The target is a bacterial nitroreductase domain-containing protein.

Target sequence: MQAARTPHHPVEPIFLSRWSPRSYDASAMPEQDLMTILEAGRWAPSAYNVQPWRFLYAQRQDAHWSTFISLLDPFNQQWAAEASALVFLVSDTVMPGDETRPDAVSHYNSFDSGAAWAQIALQATALGYAAHAMAGLAFDRASEVLELPDRFKVEIGIAIGRQTDASRLPEDLQTREAPSDRMPLEQISFSGPFPSRFNPIAAE

Starting binder sequence: GLSLDFVLEVFKDVTTDEEMAAYFKDTNRDPAMAEALRKALRELFDADGPEEIEAKLREFNRVMAEAGERQSFQ

Predicted structure:
Amino acid sequence: MQAARTPHHPVEPIFLSRWSPRSYDASAMPEQDLMTILEAGRWAPSAYNVQPWRFLYAQRQDAHWSTFISLLDPFNQQWAAEASALVFLVSDTVMPGDETRPDAVSHYNSFDSGAAWAQIALQATALGYAAHAMAGLAFDRASEVLELPDRFKVEIGIAIGRQTDASRLPEDLQTREAPSDRMPLEQISFSGPFPSRFNPIAAE
Amino acid sequence: GLSLDFVLEVFKDVTTDEEMAAYFKDTNRDPAMAEALRKALRELFDADGPEEIEAKLREFNRVMAEAGERQSFQ
């Protein structure tokens, strides 16, 4: 039995059922399903509607698959190799200018990419897949191998697949295969100013 | 955890201290963890005899798992 996720307020069930398993069944997924999942990411909001996200993907049958998996660190290669698809979420670090202002470094490319990731995860869940995002990857090598122009930055890797029994994972990963908890809502939500009890000086 | 054969294949071209440091710097945003990984891999490659190899592989796997868990978005 999975660890219980008990919301403090009645949210839509998908916000509780979405989680990040590692055990996948090595099945092929229809390209249409992957496109639908990426479409959900496309509809994320972004600062000034700049849409800084780019989705570079391989499906497990693609010629790019082994190269994409090799960009993950070894801990992640061992389980992500059994996924159906791997997506590198890349962001455009440039905030476009106009006639009177030059292009600038974006302050929001990573924030906006997080919204796209969240929508991808929810859509994958709605279609009966799961998605797991990771930072355990070779960022400089990924930028080089993926042939990224300098303005683009690798944010995360996303494994997508059909969840299967945790017993297929290496033993040390099996005990980790459960939905994670969340801090109580009152510890992360405050009316008014930031509470002084979290100020490092005041928290003593 | 990772088998010895898998580790040897992944790191076949990562044999000097400089190469190991670059590898773990690229794959880990925590400098202290990157150094712990480099040290554990170096000690595994320097291990002599089956018992020491097994012990150093177990330690490398322990550090690798800690790093991987910290880099997961759950």

All structures and binding effects described here are computed, not measured.

## Variant 1: Tyr23Val and Ala65Gly

What happens when Tyr23Val and Ala65Gly make the binder smaller at both positions? The variant is predicted to bind better than the starting design and becomes the baseline. Val23 gives up the tyrosine's contact with target Pro74. Gly65 loses the alanine's contact with target Phe75, but its backbone hydrogen-bonds to target Arg176. That bond may outweigh the lost packing, although the paired mutations cannot be credited separately.

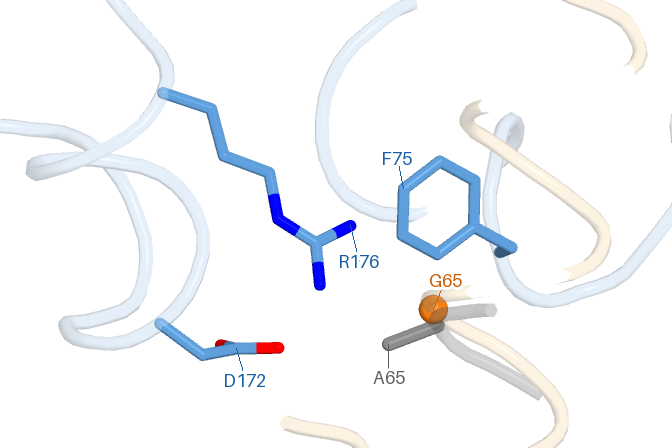
Ala65Gly near target Phe75, Asp172 and Arg176, with old side chains gray, new ones orange and target residues blue in all close-ups. Here and below, any dashes link polar atoms that lie close in one sampled model; the description keeps to bonds found in a majority of the models.

## Variant 2: Val10Phe

How does Val10Phe, in the binder's first helix, fare? It is expected to enhance affinity and is carried forward. Both side chains rest against target Pro74, but the phenylalanine also reaches target Gln77 in the new baseline. Aromatic rings stack well on proline, so broader coverage of this patch is a plausible reason.

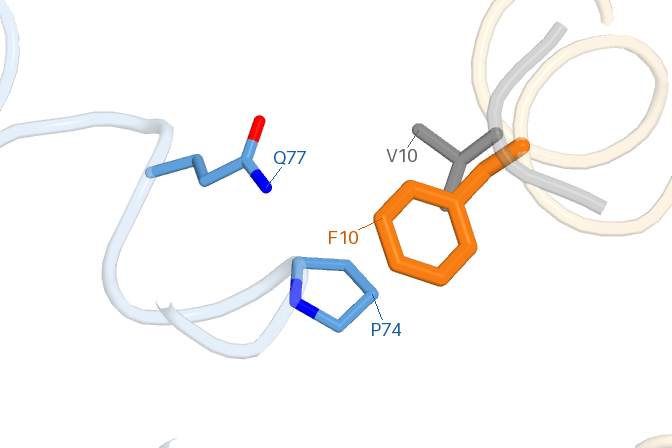
Val10Phe beside target Pro74 and Gln77.

## Variant 3: Asp26Phe and Phe73Val

What follows from Asp26Phe in the second helix together with Phe73Val in the tail? The pair is computed to be strongly unfavorable and is dropped. Binder Asp26 hydrogen-bonds to the backbone of target Phe139, Asp140 and Arg141, whereas Phe26 only grazes that region. Val73 keeps the backbone bonds to target Ser20 and Ala133 and meets Trp117, but loses the ring's contacts with Met134, Ala135 and Ile156. Either loss could be responsible.

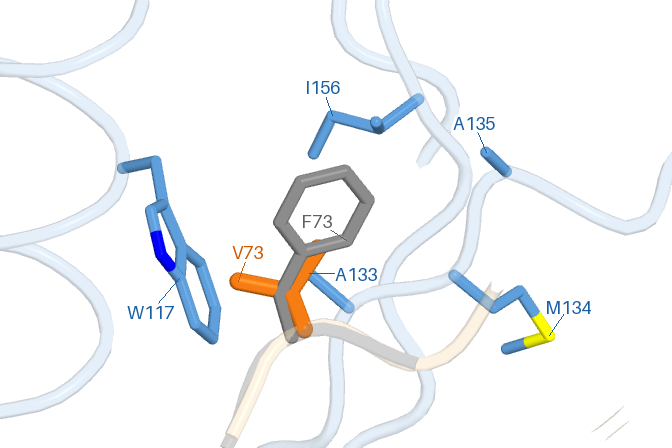
Phe73Val among target Trp117, Ala133, Met134, Ala135 and Ile156.

## Variant 4: Thr27Val and Gln74Arg

What do Thr27Val and Gln74Arg do together? This variant is predicted to bind worse, so the baseline stands. Val27 touches target Asp73, Leu137 and Ala138 just as threonine does, though without a hydroxyl. At the binder's end, Arg74 trades contact with target Ser20 for hydrogen bonds to the backbone of Arg176 and Ala178. These contacts do not clearly explain the decline.

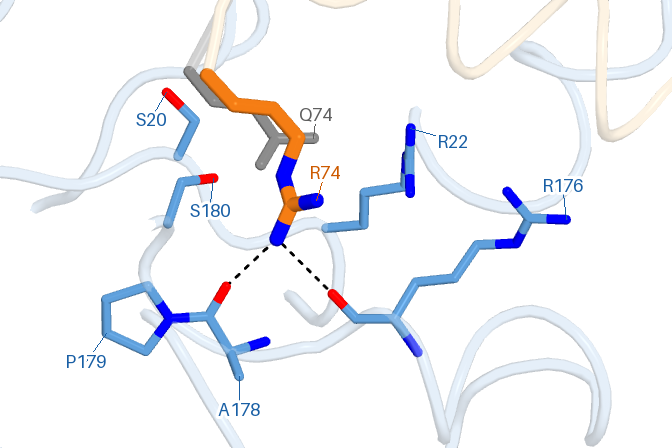
Gln74Arg with target Ser20, Arg22, Arg176, Ala178 and Ser180.

## Variant 5: Thr27Arg

How does the interface respond to the long, charged side chain of Thr27Arg? The mutation is expected to reduce affinity sharply and is not kept. Arg27 has no lasting contact where threonine sits against target Asp73, Leu137 and Ala138. Its binder neighbor Asp26 also loses hydrogen bonds to target Phe139 and Arg141, suggesting that the extra bulk unsettles this part of the helix.

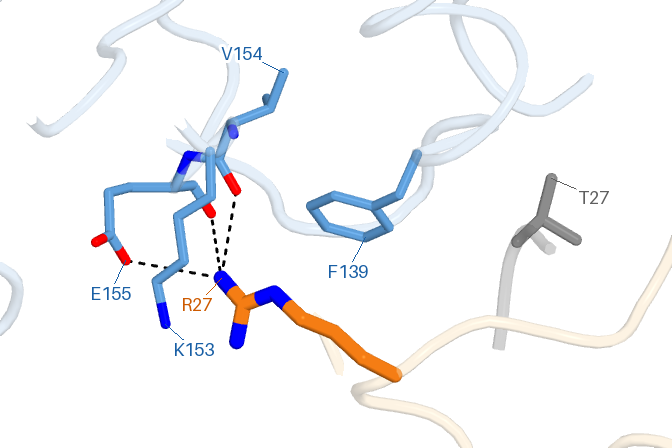
Thr27Arg near target Phe139, Lys153, Val154 and Glu155, with the old binder overlaid on the new pose.

## Variant 6: Gln74Arg

What does Gln74Arg do alone? Predicted binding is essentially unchanged, and the baseline stays. Binder Arg74 hydrogen-bonds to target Ser180 and the backbone of Arg176 and Ala178, perhaps just offsetting the lost contact with Ser20. This points to Thr27Val as the likely cost in variant 4, possibly because a hydroxyl suits the surroundings of target Asp73 better than a methyl.

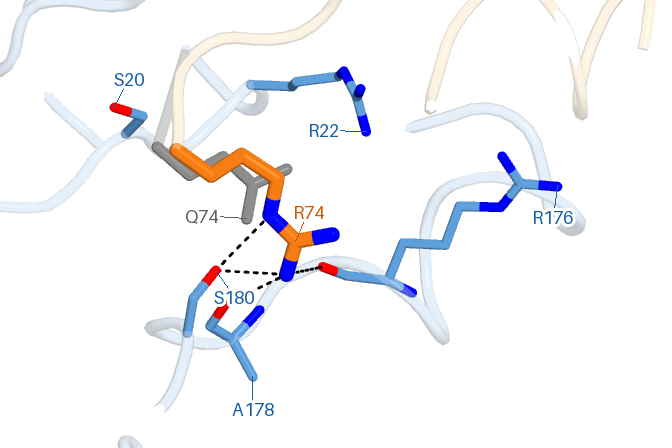
Gln74Arg amid target Ser20, Arg22, Arg176, Ala178 and Ser180.

## Variant 7: Arg29Val

What is the effect of Arg29Val, in the loop after the second helix? It is computed to be highly unfavorable and is discarded. The arginine lies against target Phe139 in the starting model, while valine makes no steady contact. Binder Asn28 now meets Phe139, and binder Thr27 loses target Leu137 and Ala138. The short, branched side chain may reshape the loop and displace its neighbors.

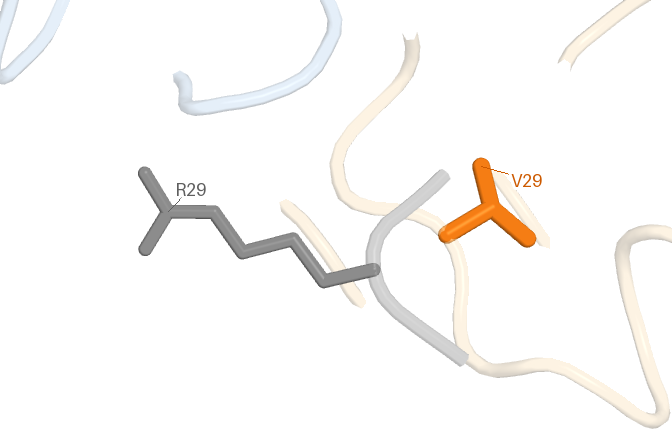
Arg29Val with the old binder overlaid on the new pose and no target residue near enough to draw.

## Variant 8: Met64Leu and Ser72Tyr

How do Met64Leu in the fourth helix and Ser72Tyr in the tail perform? The variant is predicted to bind far worse, and neither is retained. In the baseline, Met64 nestles against target Pro74 and Phe75, and Ser72 hydrogen-bonds to target His132. The mutated binder cannot be placed reliably, so its contacts are unknown. Crowding by tyrosine and a poorer fit of branched leucine are both possible.

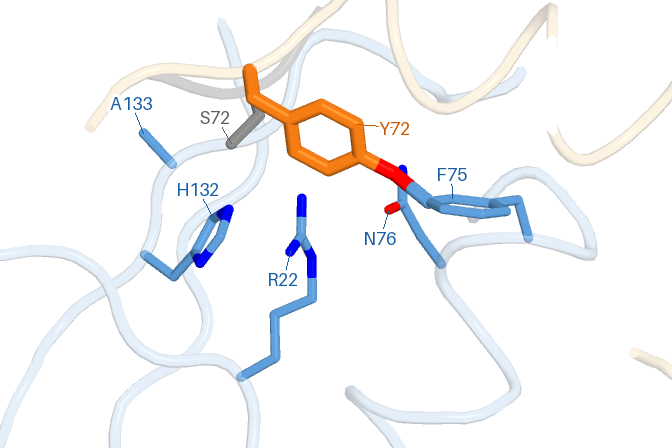
Ser72Tyr with target Arg22, Phe75, Asn76, His132 and Ala133.

## Variant 9: Val23Tyr and Gln74Arg

What if the reversion Val23Tyr accompanies Gln74Arg? The combination is computed to be favorable and becomes the baseline. Binder Tyr23 regains the contact with target Pro74 that valine lacks, while Arg74 again bonds to target Arg176, Ala178 and Ser180. Since Gln74Arg alone is neutral, the tyrosine probably supplies the gain, by itself or with the arginine. By inference, variant 1 may owe its improvement to Ala65Gly.

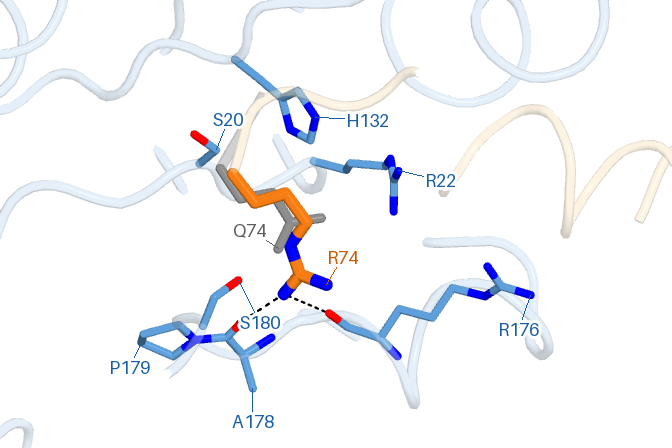
Gln74Arg near target Ser20, Arg22, His132, Arg176, Ala178 and Ser180.

## Variant 10: Glu66Tyr

Does exchanging a charge for a ring with Glu66Tyr matter? Expected affinity stays about the same, and the mutation is left out. Glutamate only brushes target Arg176, and tyrosine finds no stable partner, as suits a peripheral position. Binder Gly65 also loses its bond to Arg176, so that bond may not be essential.

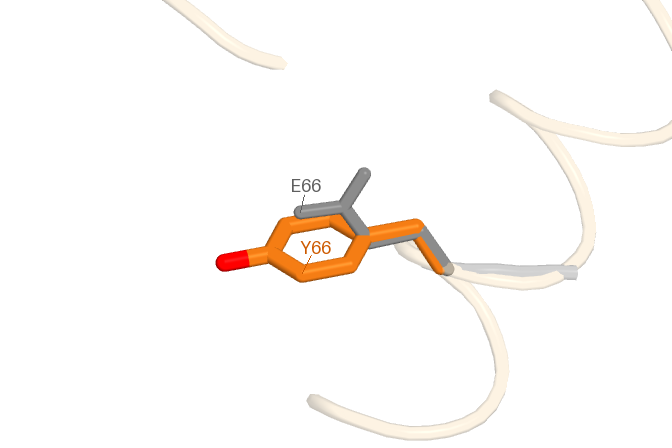
Glu66Tyr, with no target residue close enough to show.

## Variant 11: Asp26Trp and Gln71Ile

What comes of the hydrophobic mutations Asp26Trp and Gln71Ile? Together they are expected to reduce affinity greatly and are rejected. In the baseline, Asp26 grips the target backbone from Phe139 to Arg141, and Gln71 pairs backbone to backbone with target Ala135. No trustworthy arrangement emerges for the variant. Tryptophan cannot accept hydrogen bonds as aspartate does, a plausible cause, but isoleucine may contribute too.

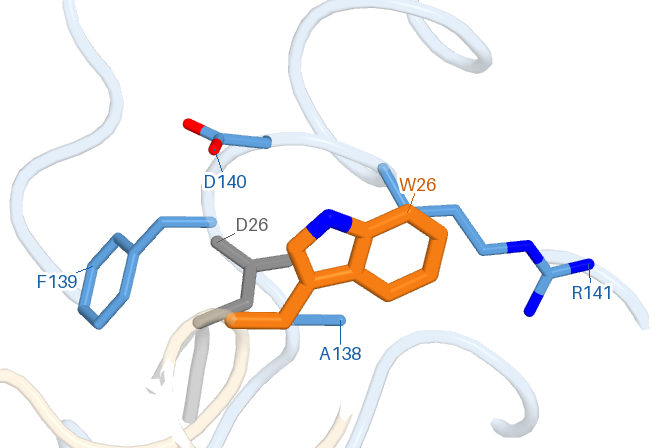
Asp26Trp beside target Ala138, Phe139, Asp140 and Arg141.

## Variant 12: Phe6Tyr and Phe10Ser

How does the first helix take to Phe6Tyr and Phe10Ser? The design is predicted to bind worse, so both phenylalanines stay. Tyr6 adds a hydrogen bond to the backbone of target Pro74, while Ser10 still touches Pro74 but no longer reaches Gln77. Binder Tyr23 and Thr27 also lose target Pro74 and Asp73, respectively. A need for bulk at position 10 would agree with variant 2, though neither mutation is isolated here.

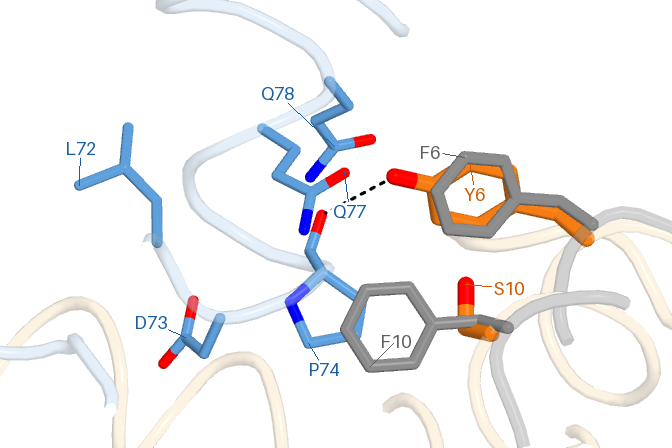
Phe6Tyr and Phe10Ser around target Leu72, Asp73, Pro74, Gln77 and Gln78.

## Variant 13: Arg74Asp

What does reversing the last side chain's charge with Arg74Asp do? It is computed to be roughly neutral, and Arg74 remains. Aspartate gives up the bonds to target Arg176 and Ala178, but forms salt bridges with target Arg5 and Arg18, touches Trp19, and hydrogen-bonds to Ser20, Ser180 and Arg182. The chain end seems to have alternative polar partners of similar worth.

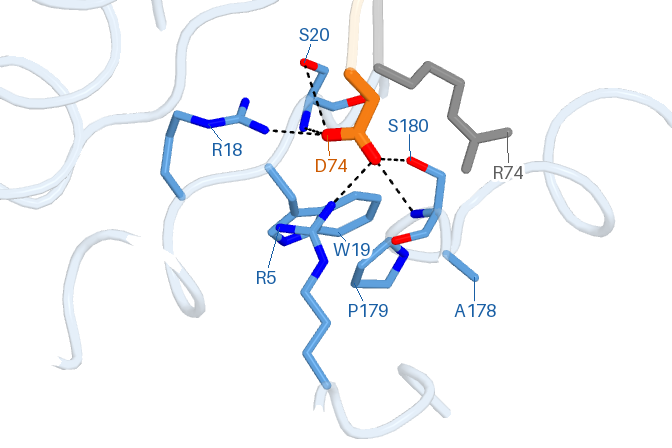
Arg74Asp among target Arg5, Arg18, Trp19, Ser20, Ala178 and Ser180.

## Variant 14: Asp26Val

What happens with Asp26Val, which removes a negative charge close to target Asp140? The variant is predicted to bind much worse and is set aside. Valine still contacts target Ala138 and Asp140, but the hydrogen bonds to the backbone of Phe139, Asp140 and Arg141 vanish. Aspartate is well suited to capping the exposed amides at the start of a helix, and that role apparently outweighs any charge repulsion.

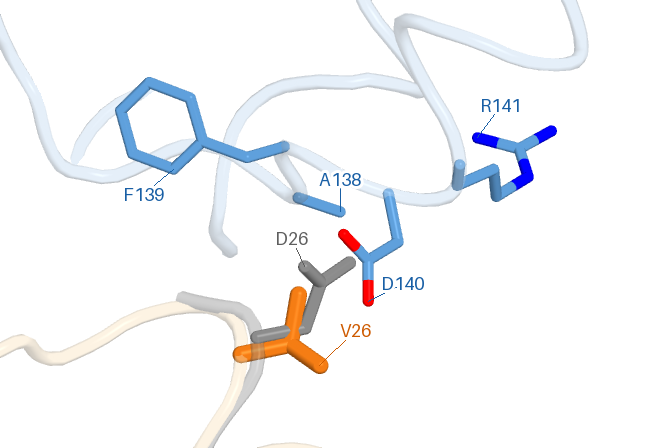
Asp26Val next to target Ala138, Phe139, Asp140 and Arg141.

## Variant 15: Gly68Met

What does Gly68Met bring to the fourth helix? Predicted affinity hardly moves, so the baseline keeps glycine. Where glycine only skims target Arg22 and Phe75, methionine settles against both, along with Leu173 and Arg176. Other contacts appear at target Phe75 and Gln78, but binder Tyr23, Thr27 and Gly65 lose theirs with target Pro74, Asp73 and Arg176, respectively. The gains and losses may cancel.

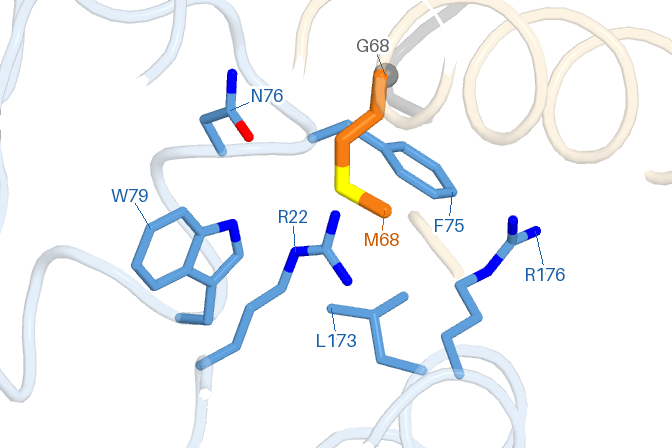
Gly68Met with target Arg22, Phe75, Asn76, Trp79, Leu173 and Arg176.

## Variant 16: Asp26Val and Gly65Gln

How does Asp26Val fare alongside Gly65Gln? The pair is computed to be very unfavorable, leaving the baseline intact. Binder Gln65 exchanges the bond to target Arg176 for contact with Phe75 and a hydrogen bond to the backbone of Asp172. Val26 again lacks the aspartate's hydrogen bonds. Asp26Val alone could account for the decline, so the glutamine's effect remains unclear.

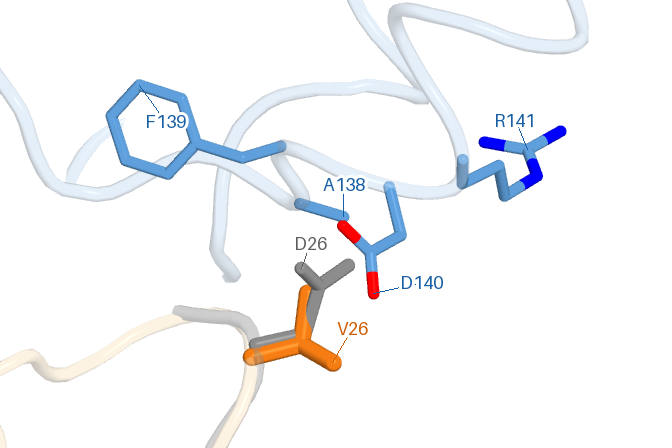
Asp26Val facing target Ala138, Phe139, Asp140 and Arg141.

## What the predictions favor

The best design is variant 9, which differs from the start by Val10Phe, Ala65Gly and Gln74Arg. It is predicted to bind far better than the starting binder, with a confidently modelled interface.

Final binder sequence: GLSLDFVLEFFKDVTTDEEMAAYFKDTNRDPAMAEALRKALRELFDADGPEEIEAKLREFNRVMGEAGERQSFR

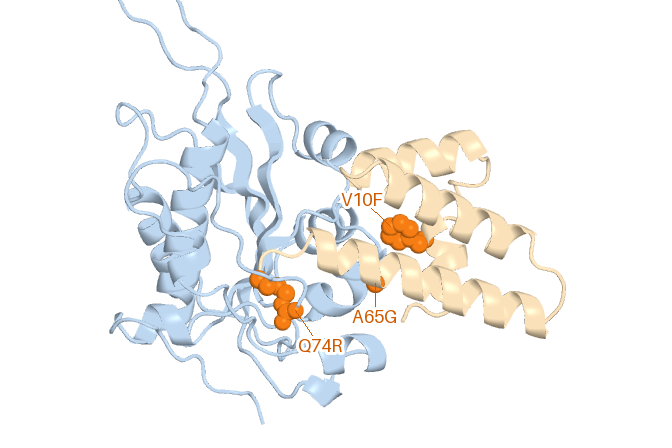
The final complex, with the target pale blue, the binder pale orange and side chains that differ from the start as orange spheres.

The clearest predicted preference is for aspartate at binder position 26, bonded to the target backbone from Phe139 to Arg141, with small, polar Thr27 beside it. Arg29 is favored over valine, perhaps for loop shape, since it has no steady target contact in the final model.

Around target Pro74, the predictions favor aromatic rings at binder positions 10 and 23, in a hydrophobic cluster with Leu2, Phe6, Phe11 and Met64. Glycine appears to suit position 65, and binder Glu69, though never varied, forms salt bridges with target Arg22 and Arg176.

Binder Gln71, small Ser72 and aromatic Phe73 follow the target from His132 to Ala135 and seem worth preserving, although each is mutated only in a pair. Positions 66, 68 and 74 tolerate the substitutions tried, but added contacts there bring no predicted gain on their own. The changes to avoid are hydrophobic residues at 26, arginine or probably valine at 27, valine at 29, and small side chains at 10.